The target is an EVE domain-containing protein from Microbacterium dextranolyticum.

Target sequence: MRRTICQVTHPTSSTEWSVHSNAKTYDSESAFRDHDDILWTETHVKIRLGDTVYLYGAAPRSAITHECVVLERGLPFERAAEYRRYWRGEDPVTERRGRTWMRFSLVHTFTPGERARLSIAHLKVAGLKAAPQGRIHLPPGVAALVRDVRGE

Starting minibinder sequence: SLLEFLLRHRRRLERVIARAAELMRSPGVSPRDRETYRSVYERYSRMLAIVNPRVAVAEAEERARS

Modelled complex:
């Protein structure tokens, strides 16, 4: 099943993405407490250097949780090994051995108050049709909401 | 506390800015990638400029409480 891709252009010519993060498969909260970045597999070739990635935490969080910027791509599997303990379901190292990886550098961890304003209900009002699955372009209305929540 | 949160946010912005600057100077970086890293550097430098006054205010408030 293909993701819906909706290109959003900022003055810097970067694209904004929402990336699904399911705590049952990856513990992004612990990873970003311990590190200032995470590695994500390159299963979607359209995310480019300099793009912004908003992690969308699946239920029970049901909200945008983190803002990241993509500073590296094409990283070998060996770079991902130090992050192995954050993967649940016991398969990312073995199952994804042949893939290259992106580095999502942390820009902002949204507070509980900010997450309340970036919940799935608010995202839908801003133009999101359904909870993000996988990696999708951020709708322009959602991008505007995020900027408003940060006080930009 | 608010100050601890702002200091962590500032540290993250500074790391992103520093990493972009380092990547711009990497051997073999393409002109397109260098321009991308410059754009990242400029974007997050503007955000840092917004955060810095907030840190100063929060620091002053902490001093007033102690």
């Amino acid at each position: 099943m293909r993701r819906t891709i909706c290109q959003v252009t900022h003055p810097t010519s970067s694209t904004e993405w929402s990336v699904h993060s399911n705590a049952k498969t990856y513990d992004s909260e612990s990873a970003f407490r311990d590190h200032d970045d995470i590695l994500w597999t390159e299963t979607h070739v359209k995310i480019r250097l300099g793009d912004t990635v908003y992690l969308y935490g699946a239920a029970p969080r049901s909200a945008i949780t983190h803002e990241c910027v993509v500073l590296e791509r094409g990283l070998p599997f060996e770079r991902a090994a130090e992050y192995r303990r954050y993967w649940r379901g016991e398969d990312p190292v073995t199952e994804r051995r042949g893939r290259t990886w992106m580095r999502f550098s942390l820009v902002h961890t949204f507070t509980p108050g900010e997450r309340a304003r970036l919940s799935i209900a608010h995202l839908k009002v801003a133009g999101l049709k359904a909870a993000p699955q996988g990696r999708i372009h951020l709708p322009p209305g959602v991008a505007a909401l995020v900027r408003d929540v940060r006080g930009e | 506390s608010l100050l601890e949160f702002l200091l962590r946010h500032r540290r993250r912005l500074e790391r992103v800015i520093a990493r972009a600057a380092e990547l711009m100077r990497s051997p073999g970086v393409s002109p397109r990638d260098r321009e991308t890293y410059r754009s990242v550097y400029e974007r997050y430098s503007r955000m840092l400029a917004i955060v810095n006054p907030r840190v100063a205010v929060a620091e002053a408030e902490e001093r007033a409480r102690s």

All structures and binding outcomes described here are computational predictions, not measurements from an assay.

## Trial 1: V16F

The V16F variant is predicted to associate with the target far less readily than the starting design. Val16, in the binder's first helix, rests against Val69 on a target strand. With phenylalanine there, no reliable bound structure emerges. The position appears sensitive to size and shape, so hydrophobic character alone is not enough.

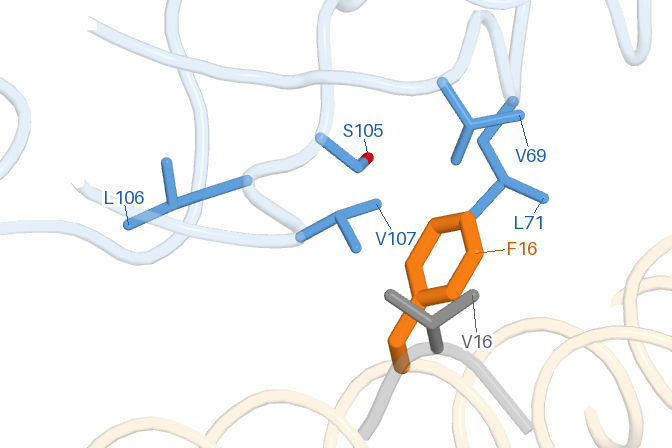
V16F near target Val69, Leu71 and Val107, with the old side chain gray, the new one orange and target residues blue. Throughout, dashed lines are the polar contacts of just the one model drawn; a bond that most other predictions lack is treated as absent in the text.

## Trial 2: R19E

Engineered into the starting design, the R19E change is predicted to tighten binding. Arg19, in the first helix, lies against target Leu71 and forms a salt bridge with target Glu72. Glutamate keeps the Leu71 contact, pairs instead with target Arg103 and hydrogen-bonds to target Ser105. This patch offers both charges, and the acidic side chain seems to find the more favorable partners. R19E is carried forward.

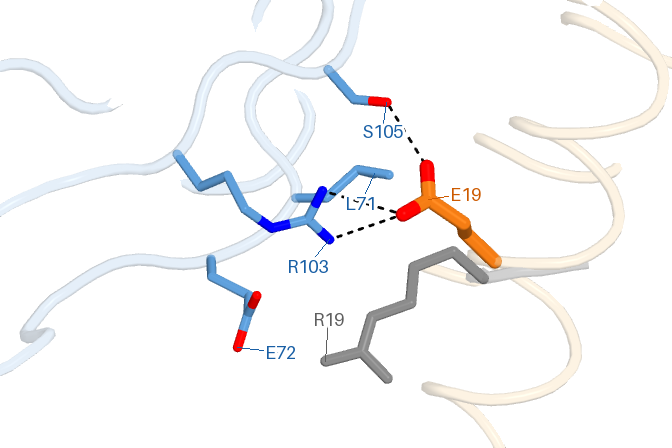
R19E beside target Leu71, Glu72, Arg103 and Ser105.

## Trial 3: E19S, R32I and E35S

Grafting E19S, R32I and E35S onto the best design so far greatly loosens its predicted grip. Ser19 loses the bonds to target Arg103 and Ser105 and only grazes Leu71. In the binder's second helix, Ile32 removes a positive charge near target Arg48, but it and Ser35 merely brush target Thr12. The lost salt bridge is a plausible cause, though the three changes cannot be separated.

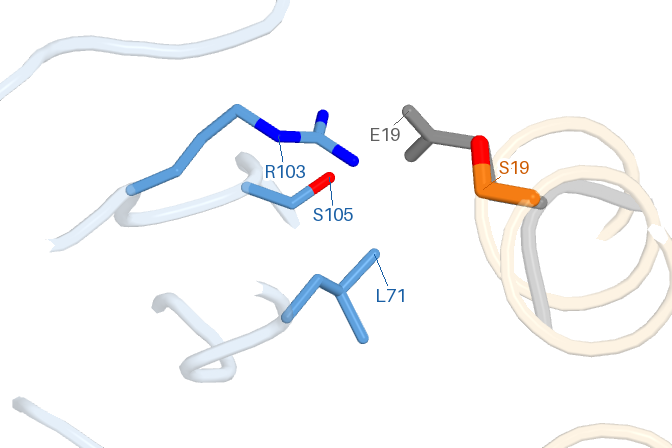
E19S beside target Leu71, Arg103 and Ser105.

## Trial 4: R43E

The R43E variant is expected to bind much less readily than the best design so far. Arg43, in the second helix, hydrogen-bonds to target Ser14, Thr52 and the backbone of Gly50. Glutamate, shorter and unable to donate these bonds, makes no lasting contact. The binder shifts, and its Phe5 and His9 lose contacts with target Thr111 and His108, respectively.

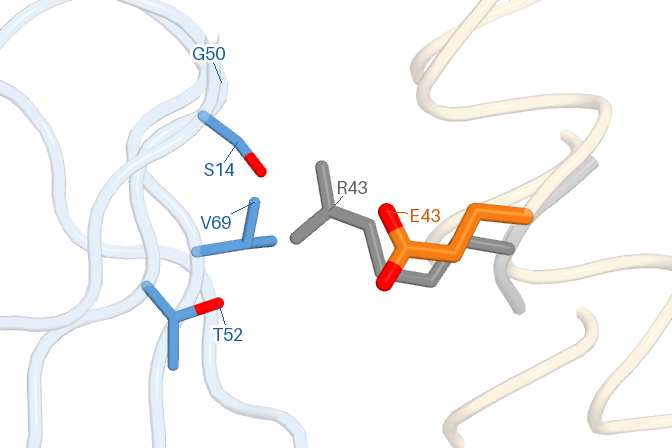
R43E near target Ser14, Gly50 and Thr52.

## Trial 5: R12Q, R15K and T36L

Introduced together into the best design so far, R12Q, R15K and T36L sharply weaken predicted binding. Beforehand, binder Arg12 lies against target Leu106 and Val107, and binder Thr36 against Leu49. Binder Arg15 pairs with target Asp36 and hydrogen-bonds to Ser105 and the Leu106 backbone. The variant has no dependable placement on the target, so the loss cannot be traced to any one change.

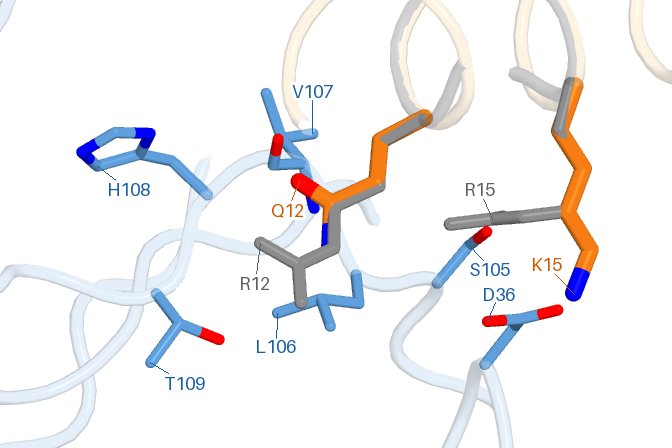
R15K and R12Q, overlaid on the earlier design's pose, near target Asp36, Ser105, Leu106 and Val107.

## Trial 6: H9S

Grafting H9S onto the best design so far leaves its predicted grip about the same. His9, in the first helix, both touches and hydrogen-bonds to target His108, whereas serine scarcely reaches it. The histidine pairing apparently contributes little overall. His9 stays.

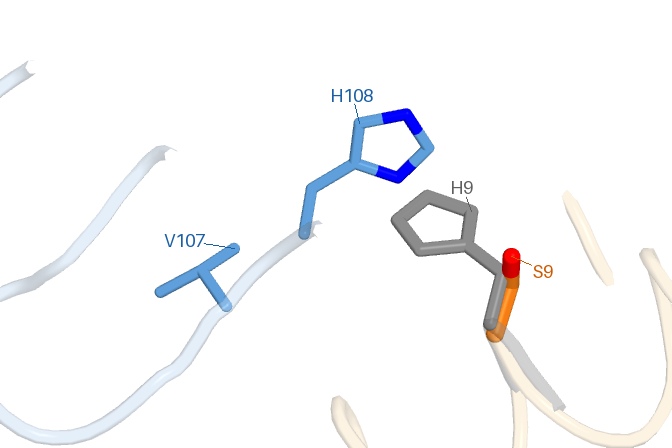
H9S beside target Val107 and His108.

## Trial 7: V16H

The V16H variant is predicted to associate far less readily than the best design so far. Binder Val16 here makes only light contact with target Val69, Ser105, Leu106 and Val107, yet histidine yields no credible complex. Like phenylalanine, its ring may be too large for the space between helix and strands, and it also brings polar atoms to a mostly nonpolar spot.

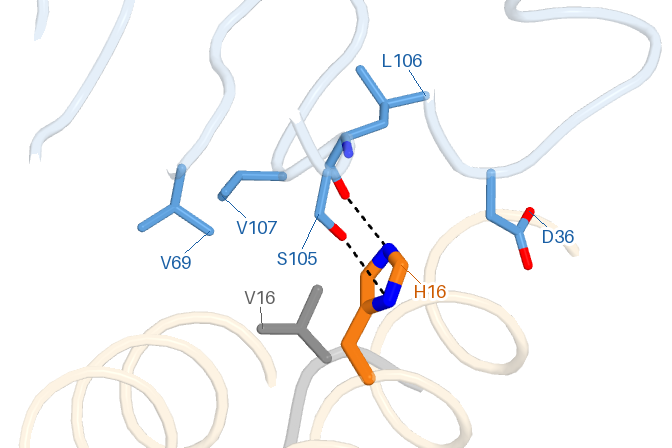
V16H near target Val69, Ser105, Leu106 and Val107.

## Trial 8: S39T

Engineered into the best design so far, the S39T change roughly preserves predicted binding. Ser39, in the second helix, just brushes Thr12 in a target loop, and threonine has no persistent contact. So faint an interaction seems to cost little when lost. Ser39 is retained.

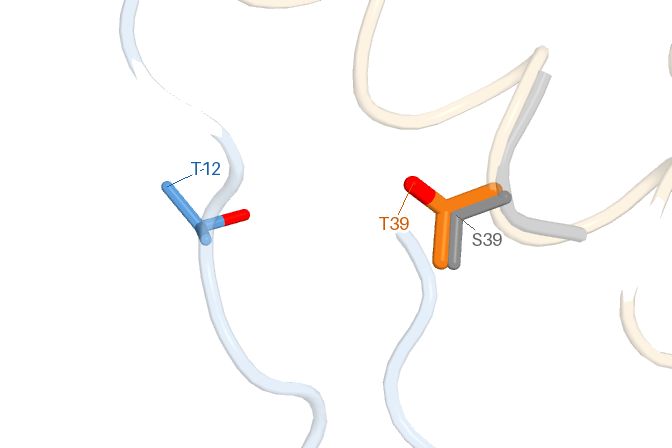
S39T near target Thr12.

## Trial 9: R43L

Grafting R43L onto the best design so far severely loosens its modelled grip. Leucine cannot reproduce the hydrogen bonds from binder Arg43 to target Ser14, Gly50 and Thr52, and finds no stable contact instead. The binder again shifts, losing contacts with target His108 and Thr111. Since a neutral residue fares poorly just as an acidic one does, the likely problem is the loss of arginine's reach and hydrogen-bond donors.

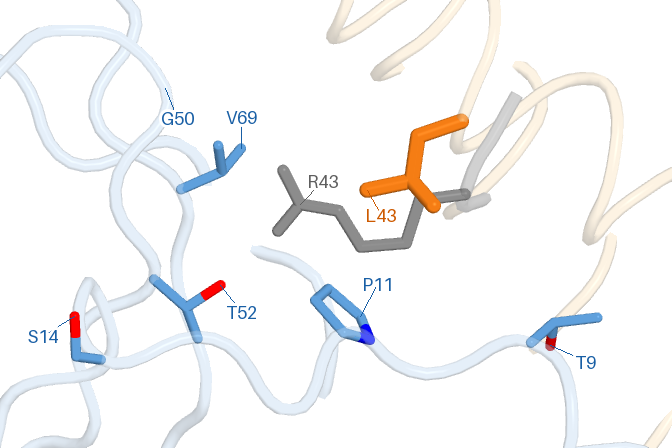
R43L near target Ser14, Gly50 and Thr52.

## Trial 10: L13W, R43L and R54D

The variant carrying L13W, R43L and R54D is predicted to bind far less readily than the best design so far. The binder moves, and position 13 trades a light touch on target Val107 for tryptophan packing against Ile5. Leu43 lacks arginine's hydrogen bonds and only grazes target Val8. Binder Asp54 loses the bond to the target's Gly151 backbone and skims Thr4. R43L alone already causes a large loss, so the effects of the other two remain unclear.

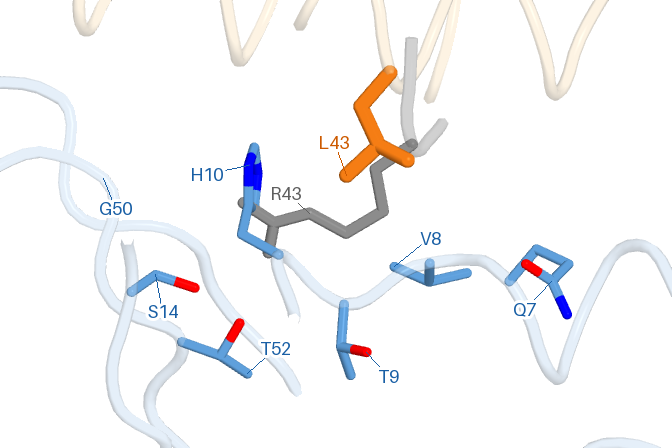
R43L in the triple variant, near target Val8, Ser14, Gly50 and Thr52.

## Trial 11: V16A

Built into the best design so far, the V16A change greatly weakens predicted binding. Alanine removes the branches with which binder Val16 reaches target Val69 and Val107, and no well-defined complex results. With both larger and smaller side chains disfavored, valine appears to supply a close fit that its light contacts understate.

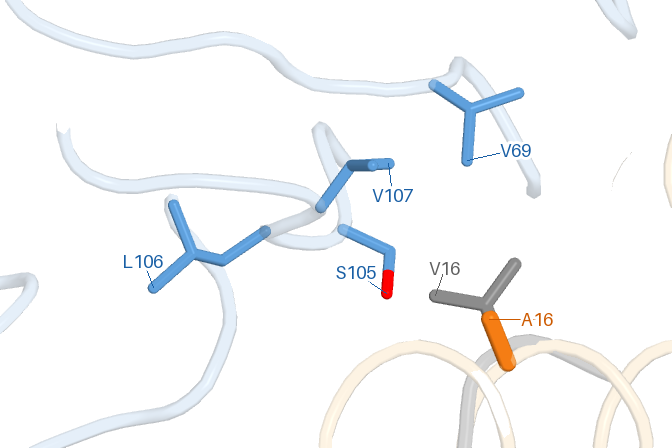
V16A, overlaid on the earlier design's pose, near target Val69, Ser105, Leu106 and Val107.

## Trial 12: D33N

Grafting D33N onto the best design so far leaves its expected grip essentially unchanged. Asp33, in the second helix, rests against Leu49 in a target loop, and the similarly shaped asparagine does the same. The negative charge therefore seems unnecessary for this contact. Asp33 stays.

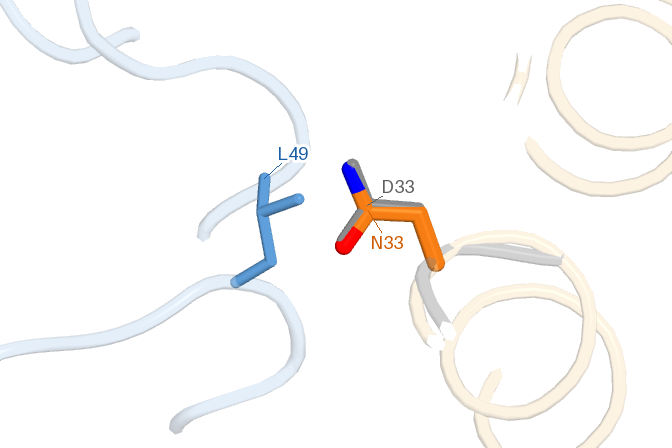
D33N beside target Leu49.

## Trial 13: R12S

The R12S variant is predicted to associate more readily than the best design so far. Binder Arg12 lies across target Leu106 and Val107. Serine keeps only the Val107 contact, while binder Val16 now sits firmly against target Val69. A small side chain may let the first helix settle more snugly on the strands. R12S joins R19E and is carried forward.

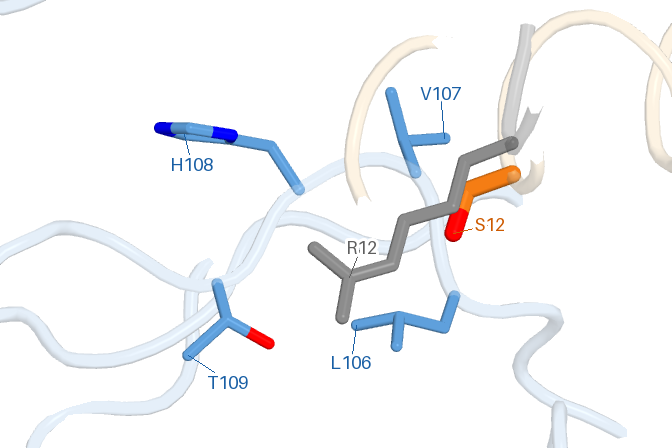
R12S beside target Leu106, Val107, His108 and Thr109.

## Trial 14: S39A

Engineered into the best design so far, the S39A change preserves predicted binding at about the same level. Binder Ser39 now rests against target Thr12, and alanine gives up that contact. As with threonine, the loss makes little difference, suggesting that this position is peripheral. Ser39 is kept.

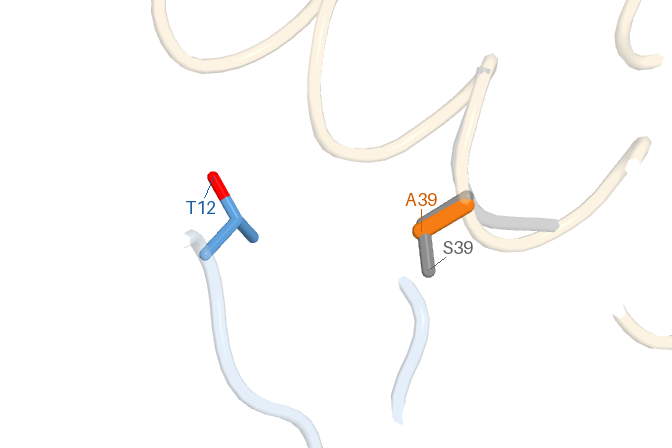
S39A near target Thr12.

## Trial 15: R11K

Grafting R11K onto the best design so far hardly alters its predicted grip. Neither arginine nor lysine at this first-helix position makes sustained contact with the target. The exchange also conserves charge, which fits the neutral result. Arg11 remains.

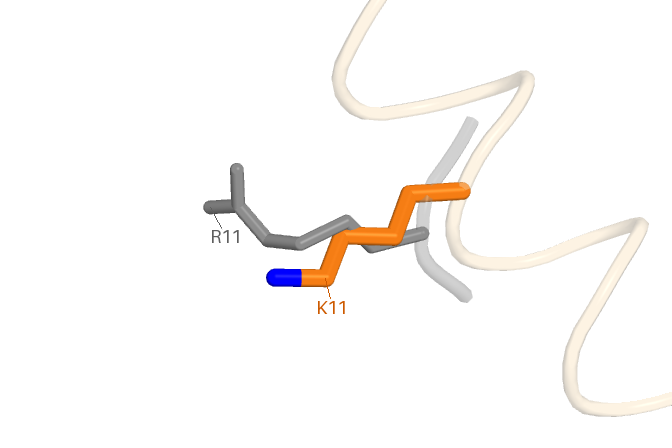
R11K, with no target residue close enough to be drawn.

## Trial 16: P31Q

The P31Q variant is expected to associate about as readily as the best design so far. Pro31 sits at the start of the second helix, and neither it nor glutamine engages the target consistently. Proline's rigidity does not seem essential here. The change is not adopted.

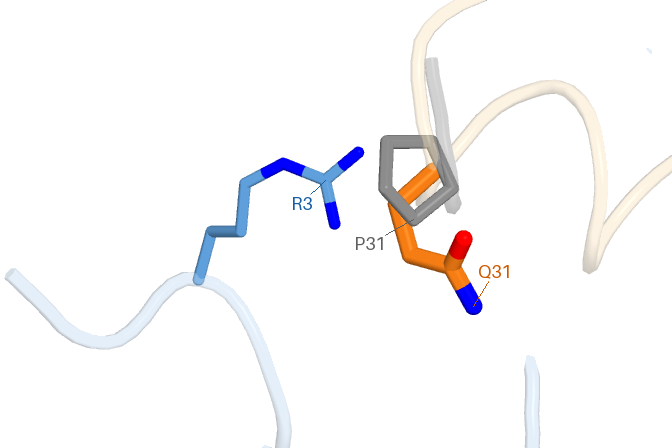
P31Q near target Arg3.

## Trial 17: R15N, L23R and M47K

Engineered together into the best design so far, R15N, L23R and M47K tighten predicted binding. Binder Asn15 replaces arginine's salt bridge to target Asp36 with a hydrogen bond and gives up the bonds to Ser105 and Leu106. Binder position 23 exchanges leucine's packing on target Leu71 for an arginine salt bridge with Glu72. In the second helix, Met47 only skims the target, whereas Lys47 pairs with its Glu152.

Elsewhere, binder Phe5 gains packing on target Thr109 and Phe110, and binder Arg8 bonds to the Phe32 backbone. There are possible costs: Arg23 and Lys47 approach the like charges of target Arg103 and Arg150, and binder Glu19 loses its bond to Ser105. The new charge pairs may outweigh these, but no single change can be credited. All three are carried forward.

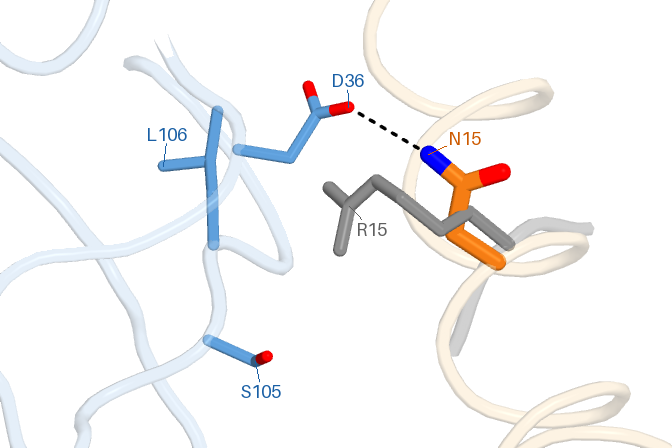
R15N beside target Asp36, Ser105 and Leu106.

## Trial 18: D33E

Grafting D33E onto the best design so far greatly loosens its predicted grip. Binder Asp33 lies against target Leu49, but with glutamate no trustworthy binding arrangement emerges. Since asparagine is tolerated, the extra length is a likelier cause than charge, although the contacts do not explain so large an effect. Asp33 is retained.

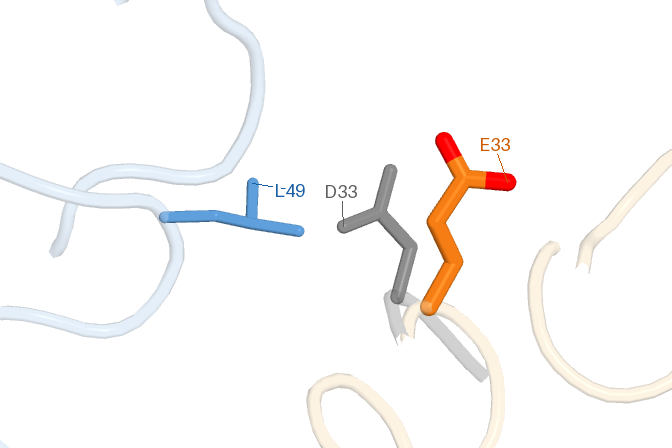
D33E, overlaid on the earlier design's pose, near target Leu49.

## The resulting design

The best design overall comes from trial 17 and carries R12S, R15N, R19E, L23R and M47K. It is predicted to bind far better than the starting design, with a confidently modelled interface.

Final sequence: SLLEFLLRHRRSLENVIAEAAERMRSPGVSPRDRETYRSVYERYSRKLAIVNPRVAVAEAEERARS

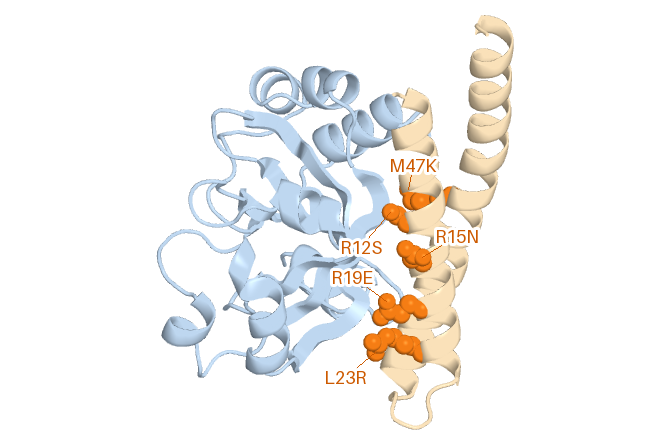
The final complex, with the target pale blue, the binder pale orange and side chains that differ from the start as orange spheres.

## What the target wants from a binder

The predictions favor two helices lying against the target's strands, with a closely fitted nonpolar center. Binder Val16 meets target Val69 and Leu71, and a small residue at position 12 suits Val107. Binder Phe5 covers target Thr109 through Pro112, Tyr37 meets Leu49 and Leu71, and Tyr44 meets Val69 and Val107, though these aromatic residues are never varied.

Around this center, the predictions favor matched polar partners: arginine at binder position 43 for target Ser14 and the Gly50 backbone, and glutamate at 19 for target Arg103. Asn15, Arg23 and Lys47, facing target Asp36, Glu72 and Glu152, are supported only as a set. Position 33 accepts aspartate or asparagine beside target Leu49, while positions 9, 11, 31 and 39 tolerate the substitutions tried.

The predictions argue against enlarging or shrinking Val16, removing the hydrogen-bond donors of Arg43, and lengthening Asp33 to glutamate.